# Side-chain changes in a nanobody against acyl carrier protein

The target is acyl carrier protein from Cystobacterineae.

Target sequence: MNRDALKKTVLDALSTVAPELAPSTLRPDEPLREQLDIDSFDFLQCIVEVDRVLGVSIPEEDYGRLATLDGFVDYLARRLAAPGTQSSLPTQESGR

Starting nanobody (the binder), numbered sequentially along the chain: QVQLQESGGGLVQAGGSLRLSCAASGSISSGDLMGWYRQAPGKEREFVAAIVTERIIEYADSVKGRFTISRDNAKNTVYLQMNSLKPEDTAVYYCAVRVRGGGLVDYWGQGTQVTVSS

Predicted starting complex, target first:
């Protein structure tokens, strides 16, 4: 899944809890909670929606990495690359 | 409609423990959010803890390691185990539930007083 698709997934989840969201006004490198009127319940709702859509279960210790739109998208990109899929040299299978 | 009934508040000495309970009447699903907020006199209401499943839990930094949230879906009840209580934990504690229906609807309890004396 490319970065633009991950960004859309996160924006869709945010729209569930902040229906007035205009994606063009969101600064991707600034804190989401300060830009949107969302609280901890809203944040957890987004975590539930992302898990449902992507199958990515985000542990509480990682919530701090999700503070900005860019951080959220970067985190998801890393999690989707992590499940043992090789991204190294084309002639070598060093993992599984 | 959902009605929330809190219990378990009271007076306790610093270092002590209390267990808060909040029973919800009405339809609560395992995917609905349940949690606790608190408000001390002269302060804004602040988040304490929330739970959806045993894997989807959040705590405020100020209570992490001392408080434990849990839920019993068969009883539609959320619990807050409060250990190592400090005077700064003194507040009215509010149960909160977010229910999914045609949209997201939040319900609040009337609050239960927790007072921690030194």
């Amino acid at each position: 899944m490319n970065r633009d698709a991950l960004k859309k997934t996160v924006l869709d989840a945010l729209s569930t809890v902040a229906p007035e969201l205009a994606p063009s006004t969101l600064r991707p490198d600034e804190p989401l909670r300060e830009q949107l009127d969302i609280d901890s319940f809203d944040f957890l709702q987004c975590i539930v929606e992302v898990d449902r859509v992507l199958g990515v279960s985000i542990p509480e210790e990682d919530y701090g990495r999700l503070a900005t739109l860019d951080g959220f998208v970067d985190y998801l990109a890393r999690r989707l690359a992590a499940p043992g899929t090789q991204s190294s040299l084309p002639t070598q299978e060093s993992g599984r | 409609q959902v009605q929330l009934q809190e219990s378990g508040g009271g007076l306790v000495q610093a270092g002590g423990s209390l267990r808060l309970s909040c029973a919800a009447s009405g339809s609560i699903s395992s995917g609905d959010l349940m949690g606790w907020y608190r408000q001390a006199p002269g302060k804004e209401r602040e988040f304490v803890a929330a739970i959806v499943t045993e894997r989807i839990i959040e705590y405020a930094d100020s209570v992490k390691g001392r408080f434990t949230i849990s839920r019993d879906n068969a009883k539609n009840t959320v619990y807050l185990q409060m250990n190592s209580l400090k005077p700064e934990d003194t507040a009215v504690y509010y149960c909160a539930v977010r229910v999914r229906g045609g949209g997201l609807v939040d319900y609040w309890g009337q609050g239960t007083q927790v007072t921690v004396s030194s």

All structures and binding outcomes here are predictions from a modeled interface, not measurements.

## 1. Position 58 in CDR2

With glycine in place of the binder's Glu58, the predicted grip on the target tightens relative to the starting design. The glutamate forms a salt bridge with target Arg33 and packs against target Leu44 and Tyr63. Glycine gives these up and only grazes target Leu44 and Glu60, while binder Leu33 gains contact with target Gln45. The bulk of the glutamate, or its charge near target Glu60, may cost more than the salt bridge returns. Gly58 is carried forward.

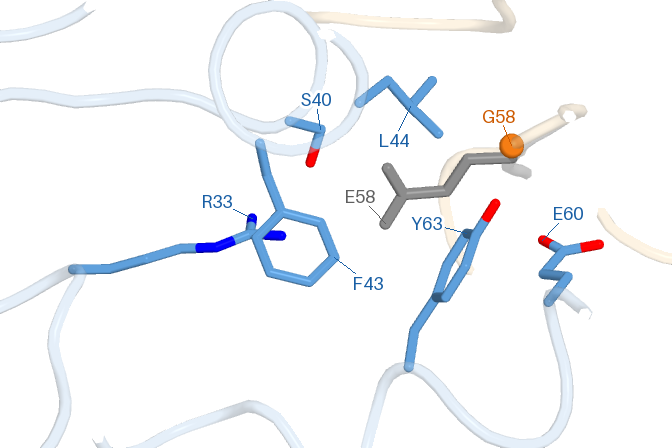
Glycine in place of Glu58, with the old side chain gray, the new residue orange and target residues blue, including Arg33, Leu44, Glu60 and Tyr63. Throughout, dashed lines are the polar contacts of just the one model drawn; the text follows the consensus of the predictions, so the two can differ.

## 2. Position 101 in CDR3

Valine in place of the binder's Gly101 leaves predicted binding essentially unaffected. Neither residue makes lasting contact with the target, so the added hydrophobic group appears to have nothing to pack against. The best design so far keeps Gly101.

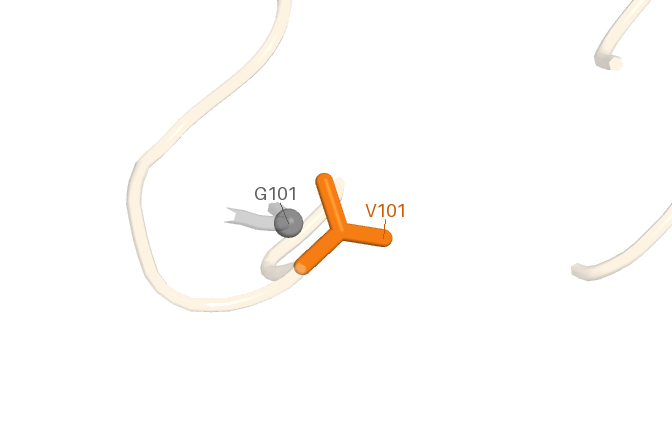
Valine in place of Gly101, with no target residue near enough to be drawn.

## 3. Position 54 in CDR2

With proline in place of the binder's Glu54, the computed affinity stays about where it was. Proline removes a negative charge and restricts the backbone, but neither residue engages the target consistently, which probably explains the tolerance. The change is not kept.

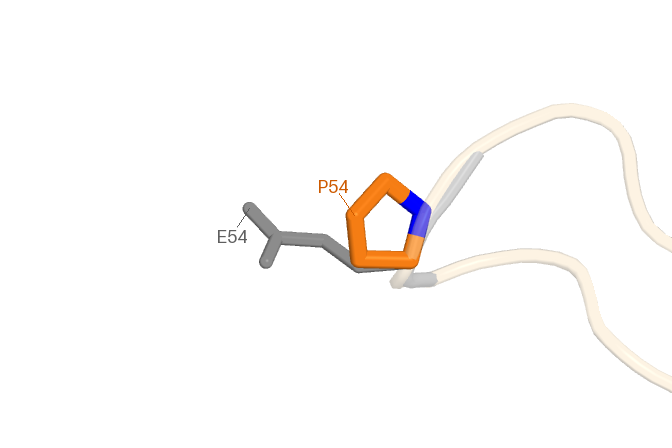
Proline in place of Glu54, with no target residue within drawing range.

## 4. Position 98 in CDR3

Glutamate in place of the binder's Arg98 severely compromises predicted affinity. The arginine lies against target Phe41 and Gln45 and forms a salt bridge with target Asp42. The variant cannot be placed reliably on the target, so its contacts are unknown. A likely cause is that the charge reversal turns attraction to Asp42 into repulsion. Arg98 stays.

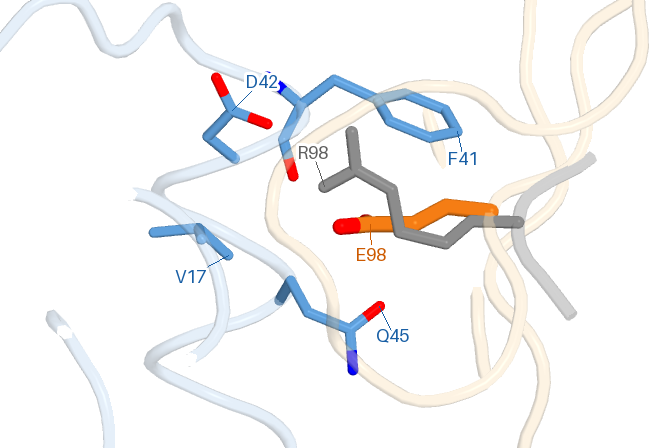
Glutamate in place of Arg98, overlaid on the earlier design's pose near target Val17, Phe41, Asp42 and Gln45.

## 5. Position 35 in CDR1

Arginine in place of the binder's Gly35 greatly loosens the predicted grip. The glycine just reaches target Phe41, a ring that several other binder residues pack around. No dependable bound arrangement emerges for the variant. A long, charged side chain plausibly takes up space that the ring needs, and Gly35 is retained.

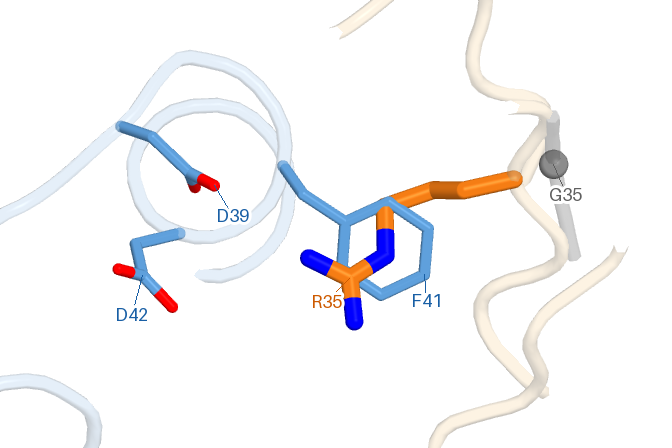
Arginine in place of Gly35, superimposed on the earlier design's pose beside target Asp39, Phe41 and Asp42.

## 6. Position 55 in CDR2

Valine in place of the binder's Arg55 improves predicted binding. The arginine only brushes target Ser57 and Ile58, whereas valine packs against Ser57 and Pro59 in the same target loop. Binder Ile56 also gains contact with target Ile47, and binder Arg100 with target Arg52. A compact, branched, nonpolar side chain seems to fit this loop better than a long, charged one. Val55 joins Gly58 in the best design so far.

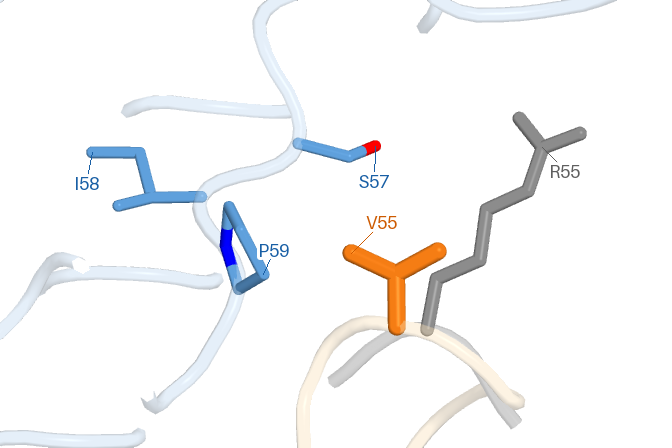
Valine in place of Arg55, next to target Ser57, Ile58 and Pro59.

## 7. Position 57 in CDR2

With tryptophan in place of the binder's Ile57, the computed affinity falls sharply. The isoleucine engages the target through a backbone hydrogen bond to Tyr63, and the variant has no trustworthy bound structure. Tryptophan has the same backbone groups, so its side chain may disturb the local shape that presents CDR2 to the target. Ile57 is retained.

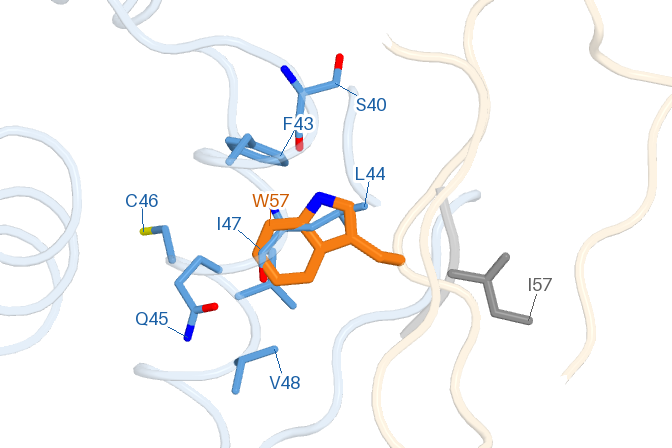
Tryptophan in place of Ile57, laid onto the earlier design's pose with target residues including Phe43, Leu44, Ile47 and Val48.

## 8. Position 57 in CDR2

Leucine in place of the binder's Ile57 also leaves predicted affinity badly compromised. Where isoleucine makes its backbone hydrogen bond to target Tyr63, the leucine variant cannot be positioned with confidence. The two residues are isomers, so size alone is not the cause. Isoleucine branches at the beta carbon, which favors an extended backbone, and neither leucine nor tryptophan shares that feature. The change is dropped.

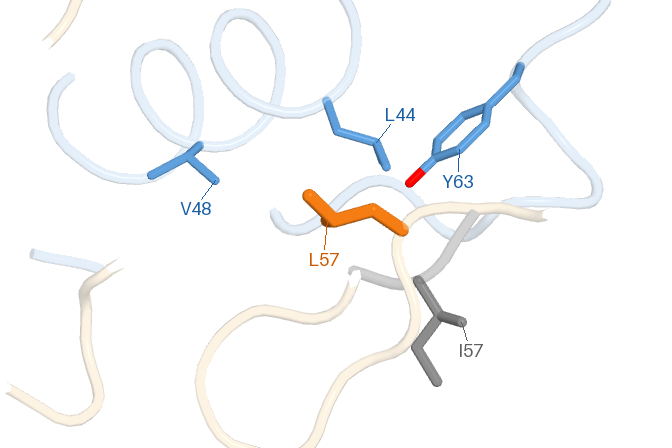
Leucine in place of Ile57, overlaid on the earlier design's pose with target Leu44, Val48 and Tyr63.

## 9. Position 55 in CDR2

With alanine in place of the binder's Val55, the modeled grip on the target loosens. Valine rests against target Ser57 and Pro59, while alanine makes only slight contact with target Ile58 and Pro59. A lone methyl group is probably too short to cover this loop. Val55 stays.

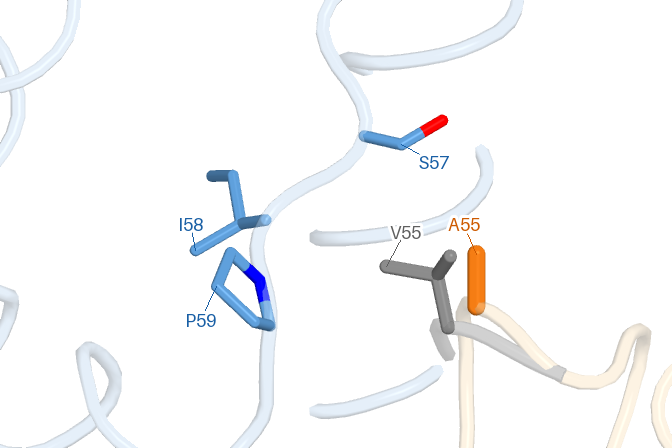
Alanine in place of Val55, beside target Ser57, Ile58 and Pro59.

## 10. Position 55 in CDR2

Methionine in place of the binder's Val55 gives poorer predicted binding. It keeps the packing against target Ser57 but loses target Pro59, and binder Phe47 loses contact with target Leu44. Taken with arginine and alanine, this suggests that the site prefers valine's short, branched shape and that hydrophobicity alone is not enough. Val55 is again retained.

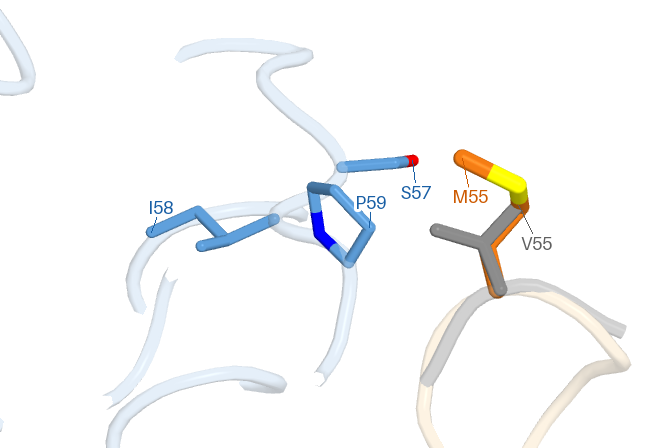
Methionine in place of Val55, with target Ser57, Ile58 and Pro59.

## 11. Position 59 in CDR2

With tryptophan in place of the binder's Tyr59, the expected affinity drops steeply. The tyrosine's backbone hydrogen bond to target Glu60 gives way to a glancing contact. Binder Ile56 gains packing against target Leu44, but binder Phe47 loses that same partner and binder Leu33 loses target Gln45. The larger ring system may shift the binder enough to disturb contacts beyond the changed position. Tyr59 stays.

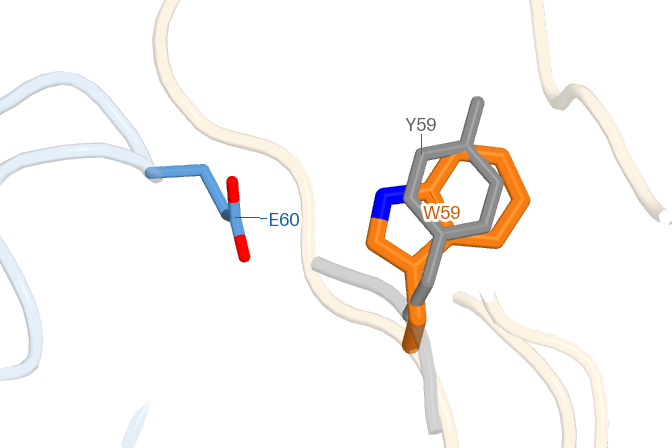
Tryptophan in place of Tyr59, near target Glu60.

## 12. Position 52 in CDR2

Isoleucine in place of the binder's Val52 compromises predicted affinity. Both residues pack against Val48 on a target helix, so the contacts do not explain the loss. One possibility is that the extra carbon crowds an already close fit. The change is not kept.

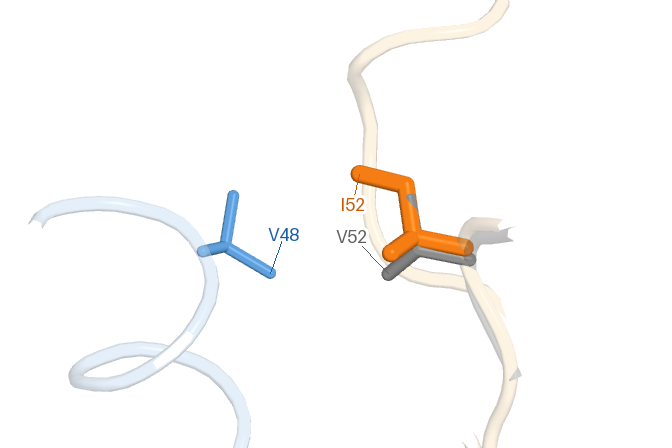
Isoleucine in place of Val52, with target Val48.

## 13. Position 57 in CDR2

With valine in place of the binder's Ile57, the predicted grip neither tightens nor loosens appreciably. The backbone hydrogen bond to target Tyr63 is replaced by light contact with target Leu44, Glu60 and Tyr63. Valine is beta-branched like isoleucine, and its tolerance, set against leucine and tryptophan, suggests that this shape matters more than the hydrogen bond. The best design so far keeps Ile57.

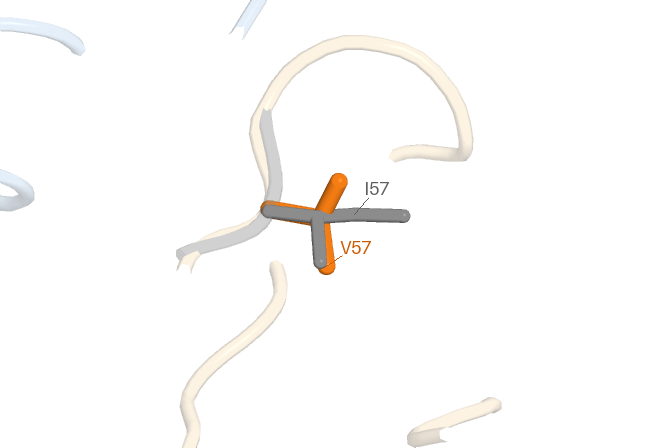
Valine in place of Ile57, with no target residue close enough to appear.

## 14. Position 59 in CDR2

Lysine in place of the binder's Tyr59 has little effect on predicted binding. The backbone hydrogen bond to target Glu60 survives, so it does not require an aromatic ring, and flexible lysine may fit where tryptophan does not. Binder Thr53 gains a hydrogen bond to target Ser88 and packs against target Ser88 and Leu89, near the end of that chain, with no clear benefit. The change is not adopted.

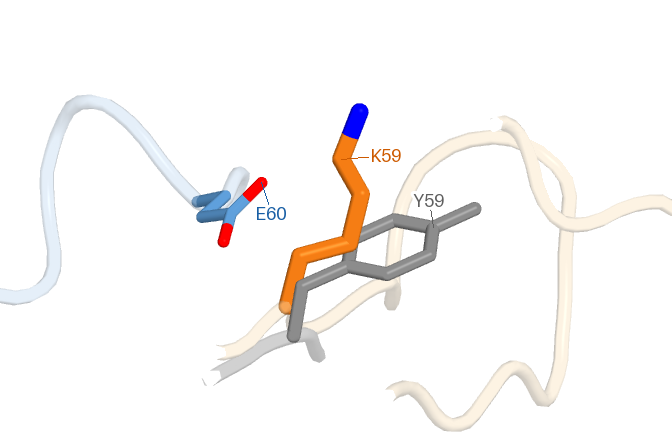
Lysine in place of Tyr59, beside target Glu60.

## 15. Position 52 in CDR2

With alanine in place of the binder's Val52, the computed affinity rises. Valine packs against target Val48, whereas alanine scarcely reaches it, so added contact cannot account for the gain. The preference runs from alanine through valine to isoleucine, suggesting that less bulk lets CDR2 settle more comfortably against the target helix. Ala52 is carried forward with Val55 and Gly58.

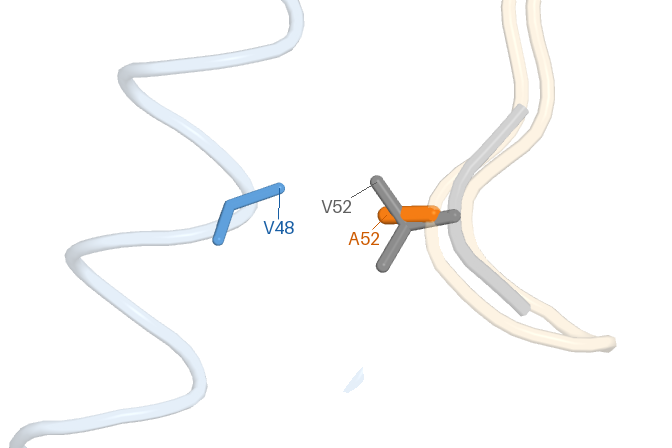
Alanine in place of Val52, near target Val48.

## 16. Position 31 in CDR1

Phenylalanine in place of the binder's Gly31 leaves predicted affinity largely unaltered. Glycine skims target Val48, and phenylalanine adds only a similarly faint contact with target Asp51. Binder Arg100 also gains packing against target Glu49. The ring apparently finds no pocket in which to bury its surface, and Gly31 stays.

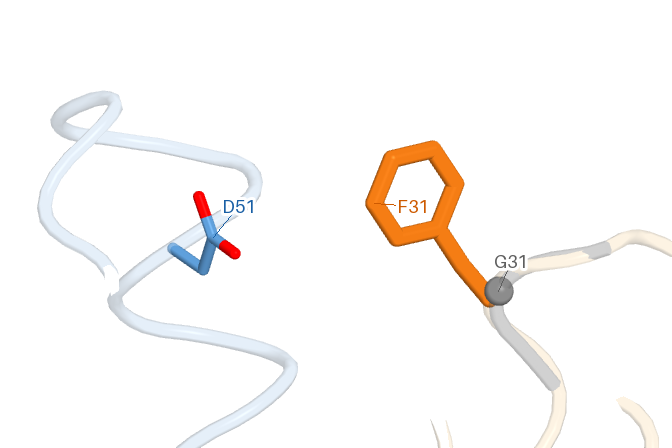
Phenylalanine in place of Gly31, with target Asp51.

## 17. Position 59 in CDR2

Lysine in place of the binder's Tyr59, now in the design carrying Ala52, again leaves the modeled grip about the same. It preserves the backbone hydrogen bond to target Glu60 and this time adds a salt bridge to that residue. The ion pair may contribute little because it competes with water, or because binder Lys64 can already pair with Glu60. Tyr59 is retained.

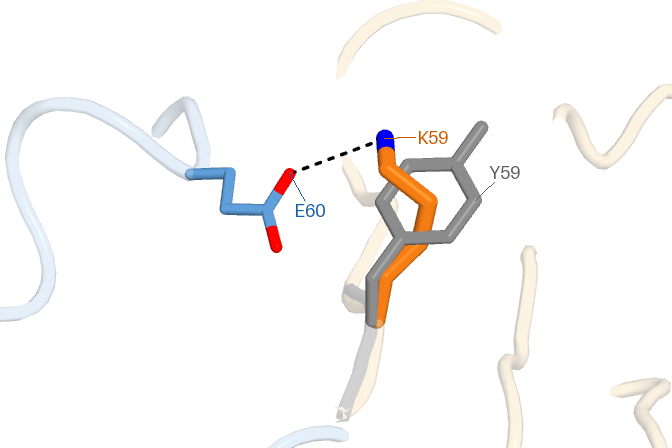
Lysine in place of Tyr59 in the design carrying Ala52, with target Glu60.

## 18. Position 58 in CDR2

Alanine in place of the binder's Gly58 leaves predicted binding roughly unaffected. Glycine only grazes target Leu44 and Glu60, while alanine packs against Leu44, as binder Ile56 now does too. In exchange, binder Phe47 loses its contact with Leu44 and binder Ile57 loses its backbone hydrogen bond to target Tyr63. These shifts appear to balance, consistent with a site that suits small, uncharged residues. Gly58 stays.

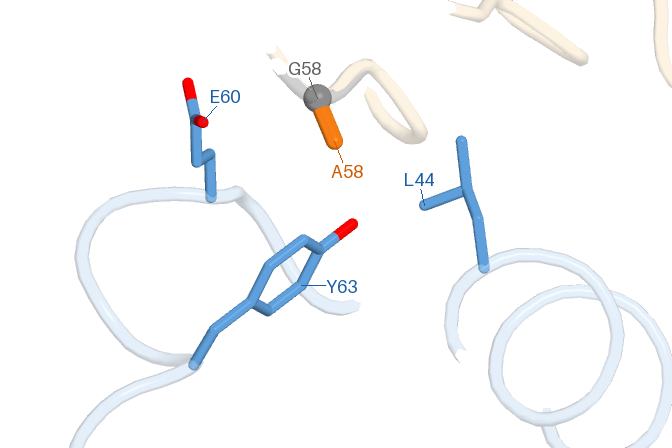
Alanine in place of Gly58, with target Leu44, Glu60 and Tyr63.

## 19. Position 98 in CDR3

With glycine in place of the binder's Arg98, the predicted affinity falls. The salt bridge to target Asp42 disappears, and packing against target Phe41 and Gln45 fades to slight contact. Other CDR3 contacts shift as well: binder Val99 and Gly103 form backbone hydrogen bonds to Gln45 and binder Val105 meets Phe41, while binder Leu104 loses target Thr16 and Gln45. The new contacts do not seem to replace what arginine supplies. The loss is milder than with glutamate, as expected if removing the positive charge costs less than reversing it. Arg98 is retained.

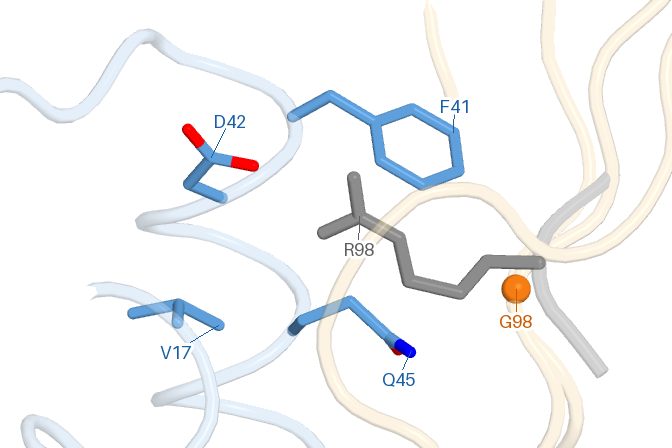
Glycine in place of Arg98, with target Val17, Phe41, Asp42 and Gln45.

## The best design overall

Design 15 is the best overall, with alanine in place of Val52, valine in place of Arg55 and glycine in place of Glu58. All three changes lie in CDR2, and each shortens a side chain. The design is predicted to bind far better than the starting nanobody, and its interface is modeled with confidence.

Final sequence: QVQLQESGGGLVQAGGSLRLSCAASGSISSGDLMGWYRQAPGKEREFVAAIATEVIIGYADSVKGRFTISRDNAKNTVYLQMNSLKPEDTAVYYCAVRVRGGGLVDYWGQGTQVTVSS

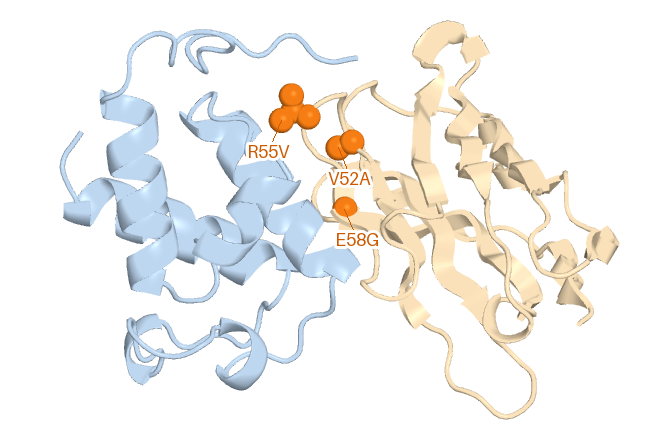
The whole final complex, with the target pale blue, the binder pale orange and the side chains that differ from the start as orange spheres.

## What the predictions favor for this target

The modeled interface centers on target Phe41, which is surrounded by binder Leu33, Tyr37, Phe47, Ala50, Ala96 and Arg98. Binder Leu33 and Phe47 also cover target Leu44, binder Ile56 lies against target Ile47, Val48 and Asp51, and binder Leu104 meets target Thr16 and Gln45. Polar contacts join binder Tyr37 to target Asp39 and binder Lys64 to target Glu60. Binder Arg100 pairs with target Glu49, although it also sits close to the like charge of target Arg52. Of these binder residues only Arg98 is varied, so the roles of the rest are inferred from the structure.

The predictions favor arginine at binder position 98, where it combines packing with a salt bridge to target Asp42, and glycine over arginine at position 35, beside target Phe41. In CDR2 they favor alanine at 52, valine at 55 against target Ser57 and Pro59, beta-branched isoleucine or valine at 57, and glycine or alanine at 58. Position 59 accepts tyrosine or lysine, both of which keep the backbone hydrogen bond to target Glu60.

They disfavor reversing or removing the charge at binder position 98, adding bulk at 52, using a longer or shorter side chain at 55, and placing leucine at 57 or tryptophan at 57 or 59. The changes tried at 31, 54 and 101, which make little or no contact, bring no clear gain. Overall, the predictions favor a compact, well-fitting CDR2 over one that simply adds surface or salt bridges.